The target is acylphosphatase from Lactobacillaceae.

Target sequence: MQSINLKVTGTVQGVGFRFSTLQLARKFNLTGFVANESDGSVYIEAQGAEADLEQFATAIKHSPSPFARINQVTINQQPNQPFTNFDIR

Starting antibody Fv, numbered sequentially along each chain: VH: EVQLQESGPGLVQPSQSLSITCTVSGFSLTSYDVHWVRQSPGKGLEWLGVISKLGFSNYNAAFISRLSISKDNSKSQVFFKMNSLQTNDTAIYFCVRYNLPTQDLDYWGQGTLVTVSA VL: DVLMTQTPLSLPVSLGDQASISCRSSQTLQNVFGKNRLEWYLQKPGQSPKLLIYKASNRASGVPDRFSGSGSGTDFTLKISRVEAADLGVYYCFQDLSQPDTFGGGTKLEIK

Co-folded model of the target and the binder:
Amino acid sequence: MQSINLKVTGTVQGVGFRFSTLQLARKFNLTGFVANESDGSVYIEAQGAEADLEQFATAIKHSPSPFARINQVTINQQPNQPFTNFDIR
Amino acid sequence: EVQLQESGPGLVQPSQSLSITCTVSGFSLTSYDVHWVRQSPGKGLEWLGVISKLGFSNYNAAFISRLSISKDNSKSQVFFKMNSLQTNDTAIYFCVRYNLPTQDLDYWGQGTLVTVSA
Amino acid sequence: DVLMTQTPLSLPVSLGDQASISCRSSQTLQNVFGKNRLEWYLQKPGQSPKLLIYKASNRASGVPDRFSGSGSGTDFTLKISRVEAADLGVYYCFQDLSQPDTFGGGTKLEIK
Repeated sequence: MQSINLKVTGTVQGVGFRFSTLQLARKFNLTGFVANESDGSVYIEAQGAEADLEQFATAIKHSPSPFARINQVTINQQPNQPFTNFDIR
Repeated sequence: EVQLQESGPGLVQPSQSLSITCTVSGFSLTSYDVHWVRQSPGKGLEWLGVISKLGFSNYNAAFISRLSISKDNSKSQVFFKMNSLQTNDTAIYFCVRYNLPTQDLDYWGQGTLVTVSA
Repeated sequence: DVLMTQTPLSLPVSLGDQASISCRSSQTLQNVFGKNRLEWYLQKPGQSPKLLIYKASNRASGVPDRFSGSGSGTDFTLKISRVEAADLGVYYCFQDLSQPDTFGGGTKLEIK
């Protein structure tokens, strides 16, 4: 069980990205959330098995949405959180 | 047996568009991402972009204004289109399978040479 | 973009020699899980590149144990303990930690 946060830049707000991220996270059995940030980026916290988190991060980089364009994905490790599901915030 | 095979026009004139079809066998496009890479004398190997198993694409920023990648899962084909070709786009173009568990480019097509010449 | 610098550009050898190829990246290739996102590929004359090493040190299926990868962070090495004719070609390092994915300029292993 590991926990990471991701900051995603590019054309990522207003393009269905958070909904696609939710679907992707559920496919990989991850808990956490996805949120828009005031600087135009999307912020994600995701928690689960290391292999699932690696595949999730790759899928984000390879685009989870037809309308999104990913410039940069910045990933940091974080302490485990008491997440029980994956939400849009 | 996993195979990828590129089919392209060979010769393209400057300012024209390039279309390459990658036909795959031995695996499903719904299970693997496919990357595009080209090789030229001046720049060596360059990563161009990827289409995910979900059918969504992301591109090298240097090419994003003129590159489009799509696919047809039922035909086992990936489509590469690049607009506004110039002579420095002369290269061998490869489609390449991505293996998510090992996170590497495990099977390469034979490549198709595209020459951009007036 | 992450710059991948390979040395040497050309490595002439005799069959049976040990060969060593260096790859240096402009930033760390270690991901948050401590894994180095560095691969080695061999392109034999007239062929497409073929995966040799993934995650810096893991041999791909069917790759002989005379190939070994090592290094971490920004400095990586591929070693061939006893060069055979089948090993001749151009070796490329590759990173997929940061998009765009980038390749090294290549090291040509050739008979002197």

All structures and binding outcomes here are computed predictions, not assay results.

## Step 1: VH 56 and 98

The modeled complex suggests that VH F56Q with VH Y98V greatly loosens binding. In CDR-H2, Q56 still lies against target S63 through P66, as the phenylalanine does, and adds a hydrogen bond to the P64 backbone. In CDR-H3, V98 gives up the tyrosine's packing on target T58 and H62, and VH D33 loses its hydrogen bond to H62. Valine may be too short here, though the substitutions are not tested separately. The starting sequence remains the working design.

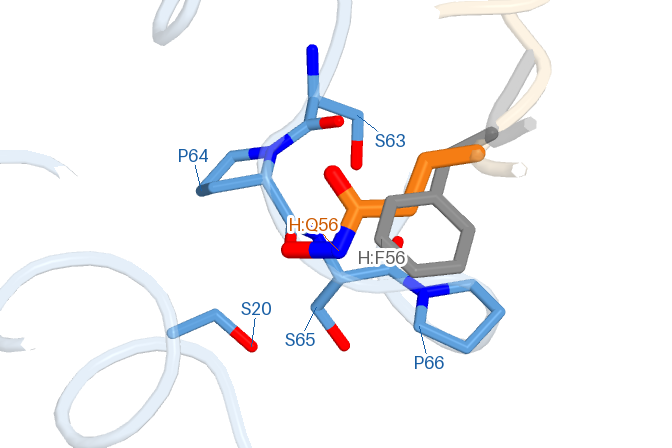
VH F56Q beside target S20 and S63 through P66, with the old side chain gray, the new one orange and target residues blue. Here and below, any dashes link polar atoms that lie close in one sampled model; the description keeps to bonds found in a majority of the models.

## Step 2: VH 56

Binding is evaluated for VH F56G, which is predicted to help. Glycine only grazes the target S63–P66 loop that phenylalanine covers, but VH D33 now packs against target H62 and VH L54 against P64. Removing the ring may let the neighboring residues settle closer. F56G enters the working design.

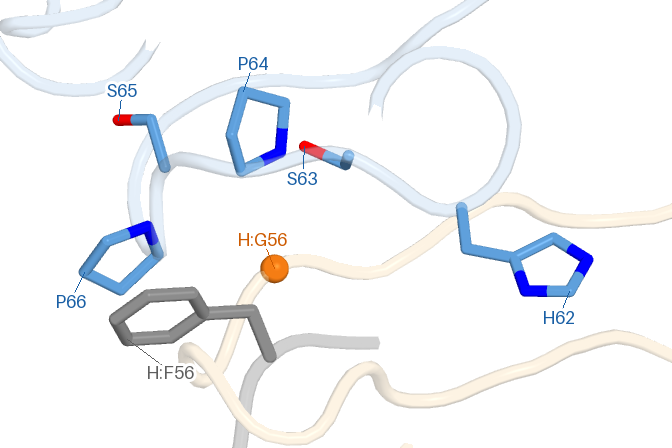
VH F56G beside target H62 through P66.

## Step 3: VH 57

Our model suggests that VH S57A has little effect on recognition. This CDR-H2 serine only brushes the target around H62, S63 and A68 through I70, and alanine is similarly peripheral. The hydroxyl appears dispensable, but the working design keeps serine.

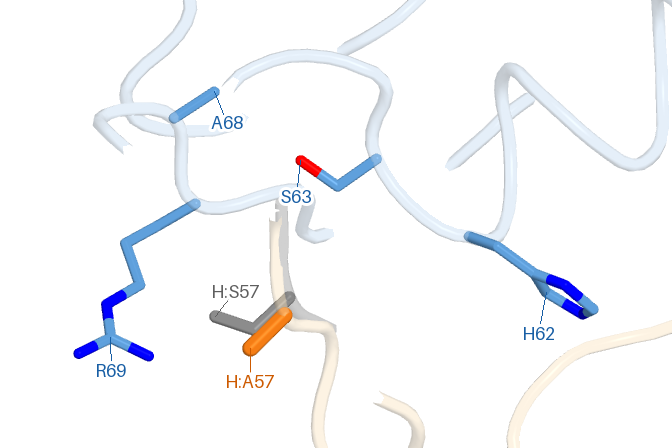
VH S57A near target H62, S63, A68 and R69.

## Step 4: VH 35, 55, 56 and VL 98

In the modeled complex, VH H35Q, G55Y and G56M with VL S98Q loosen binding sharply. M56 gains packing on target S20 and S63 through S65, while VH Y55 and VL Q98 find no lasting contact. In CDR-H1, Q35 largely loses the histidine's packing on target H62. VH S52 loses both its contact with H62 and its hydrogen bond to the target S63 backbone. Filling the glycine positions may displace CDR-H2, but no single cause is isolated. None is kept.

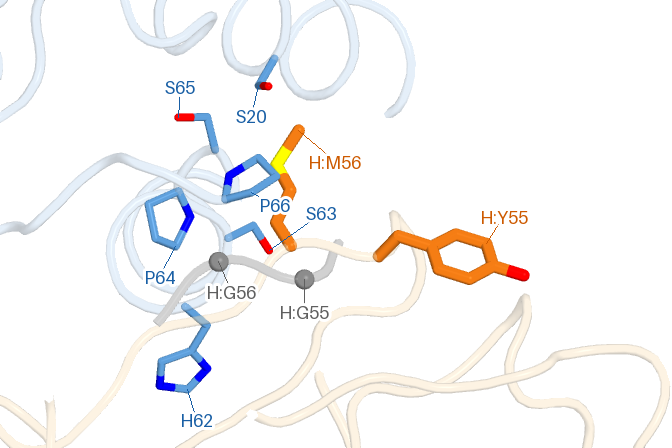
VH G56M and G55Y near target S20 and H62 through P66.

## Step 5: VH 35, 54, 56 and 57

VH H35Q, L54Y, G56Q and S57V together are predicted to hurt binding badly. Y54 leaves target P64 for L24, Q56 lies against target S63, S65 and P66, and V57 merely skims S63. VH Q35 again barely reaches target H62, and VH S52 again loses its hold on H62 and S63. Both this step and step 4 replace VH H35 and G56, so either could contribute. The working design stands.

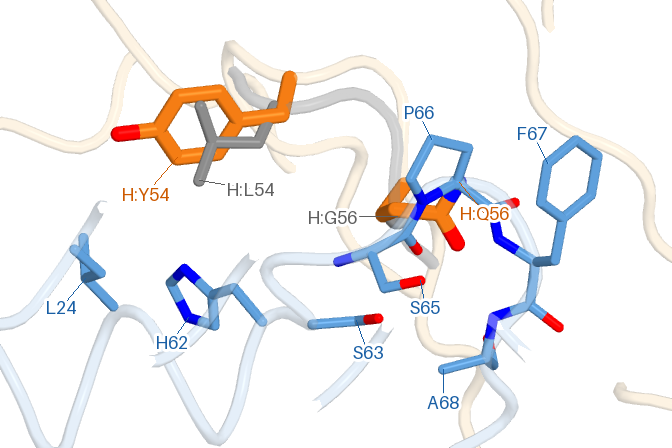
VH G56Q and L54Y near target L24, H62, S63 and S65 through A68.

## Step 6: VH 103

Our model suggests that VH Q103H leaves recognition about the same. The CDR-H3 glutamine hydrogen-bonds to target T58 and the E54 backbone. Histidine preserves the T58 bond and trades the backbone bond for packing on E54 and T58. Either polar side chain seems to suit this helix face, and glutamine stays.

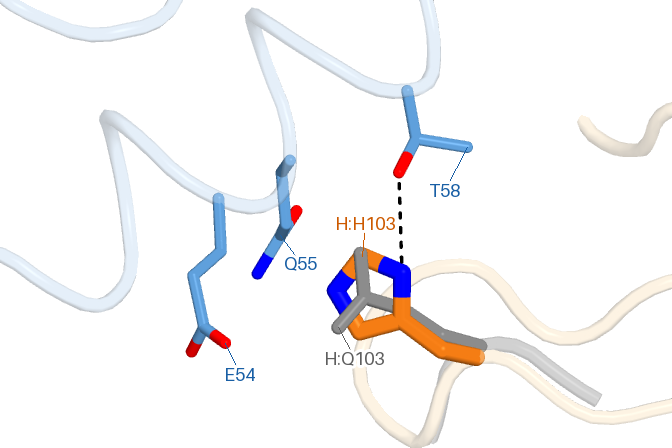
VH Q103H beside target E54, Q55 and T58.

## Step 7: VH 56 and 57

The modeled complex suggests that VH G56Q with S57T makes binding much looser. Q56 rests on target S63, S65 and P66, while T57 only brushes target A68. Meanwhile, VH S52 stops packing on target H62, and VH N58 on I70. Again a side chain at 56 gains contacts as its neighbors lose them, although threonine's branching could also matter. Neither is kept.

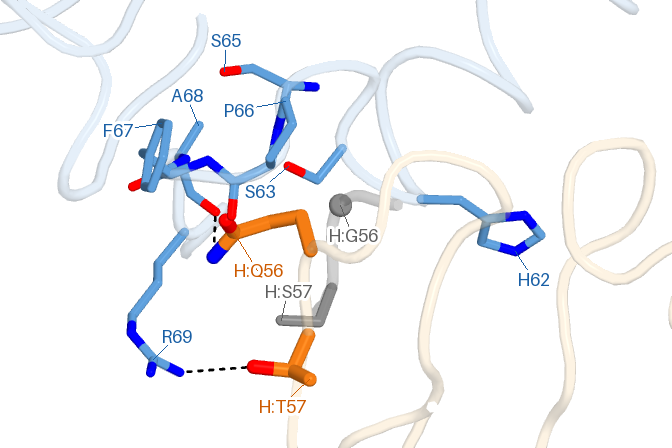
VH G56Q and S57T near target H62, S63 and S65 through R69.

## Step 8: VH 104 and VL 99

Binding is evaluated for VH D104I with VL Q99V, a pair predicted to help. In CDR-L3, valine retains the glutamine's packing on target K61 but loses its backbone hydrogen bond. VH 104, in CDR-H3, has no lasting target contact before or after. Nearby, VH Q103 gains packing on target E54, and VL N31 hydrogen-bonds to it, though that bond also appears in neutral and unfavorable steps. Removing an aspartate may ease the approach to the acidic E54, but the contacts do not settle the cause. Both join the working design.

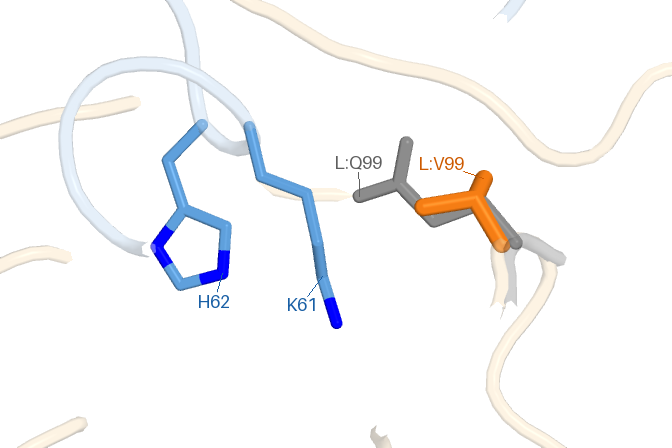
VL Q99V beside target K61 and H62.

## Step 9: VH 57 and 105

Our model suggests that VH S57A with L105F makes little difference to recognition. A57 remains at the fringe of target S63 and A68, and neither leucine nor phenylalanine at CDR-H3 position 105 engages the target. VH N58 regains a hydrogen bond to the target I70 backbone without evident benefit. Neither is adopted.

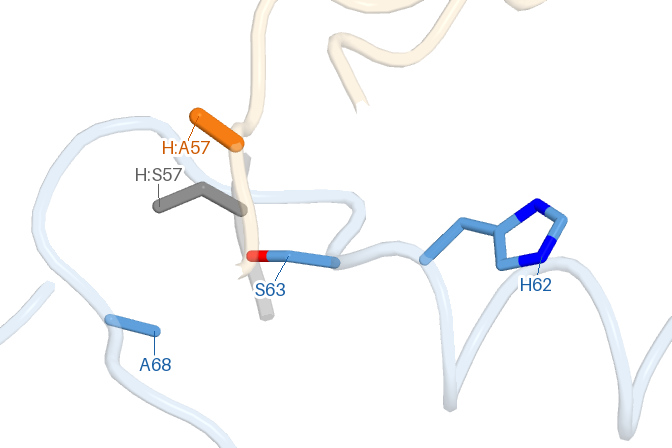
VH S57A near target H62, S63 and A68.

## Step 10: VH 101

In the modeled complex, VH P101A leaves binding essentially unchanged. Both residues only graze target Q55, and no other contacts shift. CDR-H3 apparently does not need proline's rigidity here. The substitution is not adopted at this step.

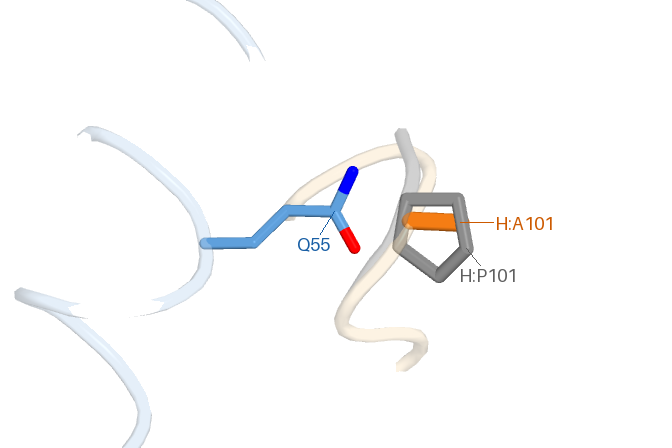
VH P101A near target Q55.

## Step 11: VH 56 and VL 96

VH G56A with VL D96I is predicted to hurt binding severely. The alanine methyl meets target S63, S65 and P66, while VH S52 loses its contacts with H62 and S63 and VH L54 leaves P64. In CDR-L3, I96 loses the backbone hydrogen bond that D96 makes to target K61. Even a methyl may crowd VH 56, but the VL loss is another plausible cause. Both are dropped.

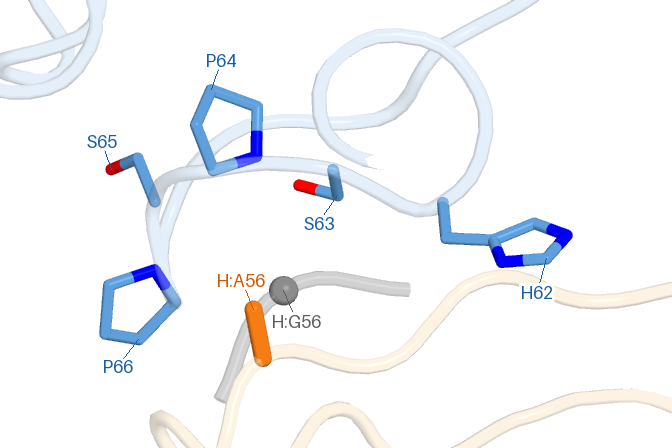
VH G56A beside target H62 through P66.

## Step 12: VH 56

Our model suggests that VH G56D alone strongly hinders recognition. Aspartate packs on target P64 through P66 and hydrogen-bonds to the S65 backbone, yet VH S52 and L54 lose the same contacts as in step 11. This substitution isolates the position. Together with step 2, it suggests that CDR-H2 fits best with no side chain here, whether for lack of space or because the loop needs glycine's backbone freedom. Glycine stays.

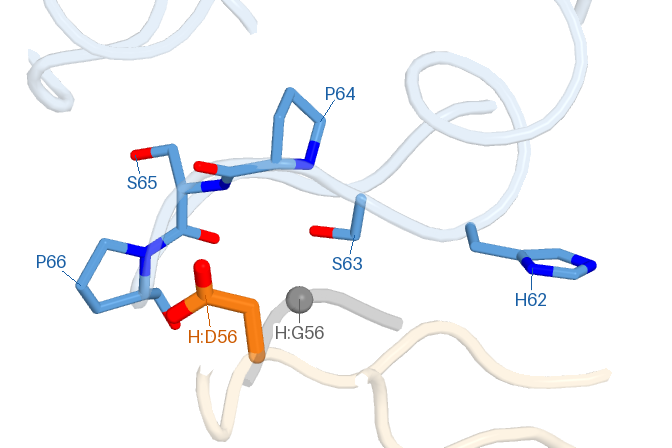
VH G56D beside target H62 through P66.

## Step 13: VH 53, 98, 101 and VL 35

The modeled complex suggests that VH K53I, Y98F and P101A with VL K35H tighten binding. In CDR-H2, I53 packs on target K27, replacing a lysine that sits close to that like charge. VH F98 preserves the ring's packing on target T58 and H62, and A101 still only skims Q55. In CDR-L1, H35 exchanges a salt bridge with target E50 for hydrogen bonds to E50 and E54.

Relief of charge repulsion is a plausible reason, but the credit belongs to the group; only P101A has been tested alone, with no clear effect. All four enter the working design.

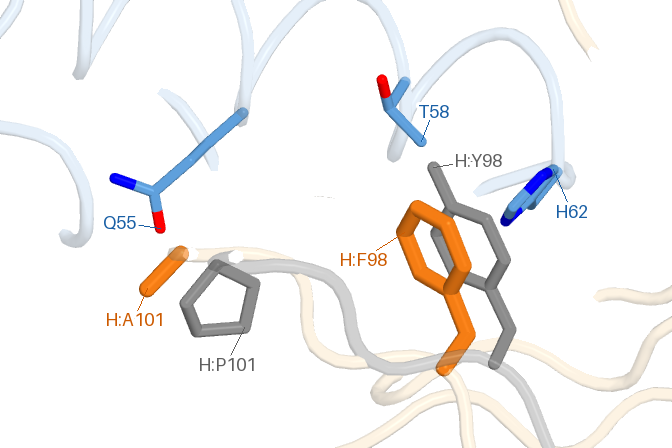
VH Y98F and P101A near target Q55, T58 and H62.

## Step 14: VL 33

Binding is evaluated for VL F33R, which is predicted to hurt it greatly. This CDR-L1 phenylalanine packs on target Q2, I4, E50, L53 and E54, between a strand and a helix. Arginine forms a salt bridge with E50 but abandons the rest, while VL N31 and H35 lose their hydrogen bonds to target E54 and E50, respectively. Despite its acidic rim, the site appears to need a hydrophobic group against I4 and L53. Phenylalanine stays.

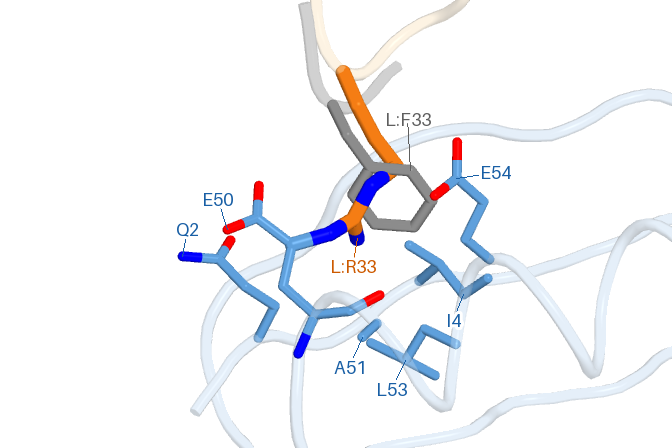
VL F33R beside target Q2, I4, E50, A51, L53 and E54.

## Step 15: VH 52, 54, 56 and 100

Our model suggests that VH S52G, L54N, G56V and L100Q together greatly hinder recognition. G52 loses the serine's contacts with target H62 and S63, and N54 gives up the leucine's packing on target L24 and P64. V56 lies against P64 through P66, while Q100 in CDR-H3 shifts from target T58 to Q55. Lost hydrophobic packing and a filled position 56 could each contribute. None is kept.

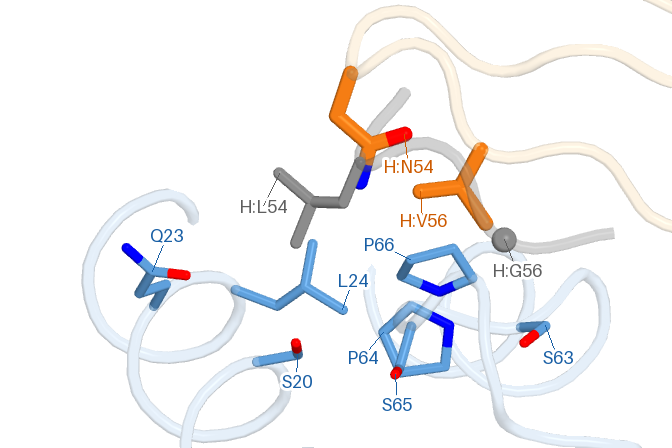
VH G56V and L54N near target S20, Q23, L24 and S63 through P66.

## Step 16: VH 54, 56, 59 and VL 35

In the modeled complex, VH L54M, G56R and Y59I with VL H35Y loosen binding considerably. M54 keeps target L24 but trades P64 for Q23, and I59 loses a faint contact with target R69. R56 covers target S63 through P66, as VH S52 once more releases H62 and S63. VL Y35 holds target E54 but not E50. The result fits the pattern at VH 56, without isolating it, and the working design stands.

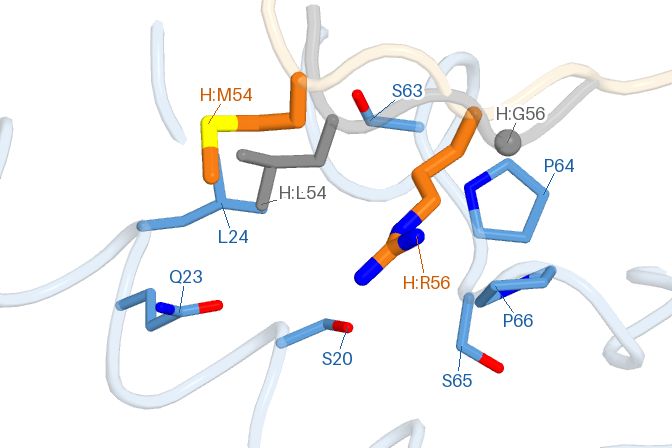
VH G56R and L54M near target S20, Q23, L24 and S63 through P66.

## The resulting design

The best design comes from step 13 and carries VH K53I, F56G, Y98F, P101A and D104I with VL K35H and Q99V. It is predicted to bind far better than the start, and its interface is modeled with confidence.

Final sequence: VH: EVQLQESGPGLVQPSQSLSITCTVSGFSLTSYDVHWVRQSPGKGLEWLGVISILGGSNYNAAFISRLSISKDNSKSQVFFKMNSLQTNDTAIYFCVRFNLATQILDYWGQGTLVTVSA VL: DVLMTQTPLSLPVSLGDQASISCRSSQTLQNVFGHNRLEWYLQKPGQSPKLLIYKASNRASGVPDRFSGSGSGTDFTLKISRVEAADLGVYYCFQDLSVPDTFGGGTKLEIK

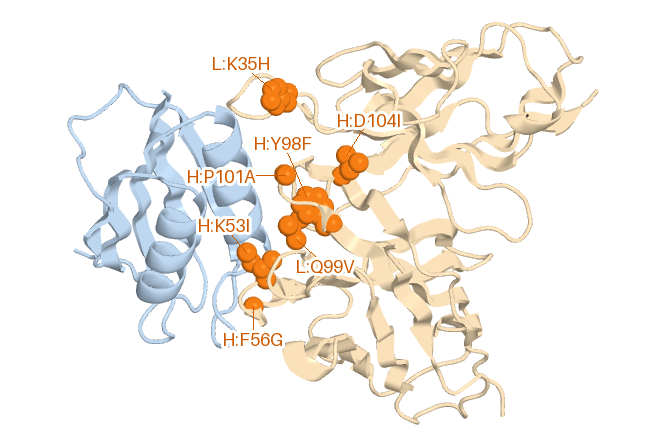
The whole final complex, with the target pale blue, the binder pale orange and side chains that differ from the start as orange spheres.

## What the predictions favor

The interface centers on target T58, K61 and H62. The predictions favor an aromatic ring at VH 98 against T58 and H62, with VH D33, V50, S52 and N58 gathered around H62. Glutamine or histidine at VH 103 can hydrogen-bond to T58. Target K61 is held by the backbones of VL D96 and L97 and by packing from VL V99.

At the target S63–P66 loop, they favor glycine at VH 56, with VH S52 bonding to the S63 backbone and VH L54 packing on L24 and P64. Every variant that restores a side chain at 56 is predicted to bind much worse, despite its added contacts.

On the VL side, they favor phenylalanine at 33 against target I4 and L53, with polar neighbors at VL 31 and 35 serving E50 and E54. Hydrophobic residues at VH 53 and 104 and at VL 99 are favored only as parts of combinations, while VH 57 and 101 tolerate alanine.

The changes to avoid are filling VH 56, trading the VL F33 ring for a salt bridge and, less certainly, shrinking VH 98 or placing a positive charge beside target K27.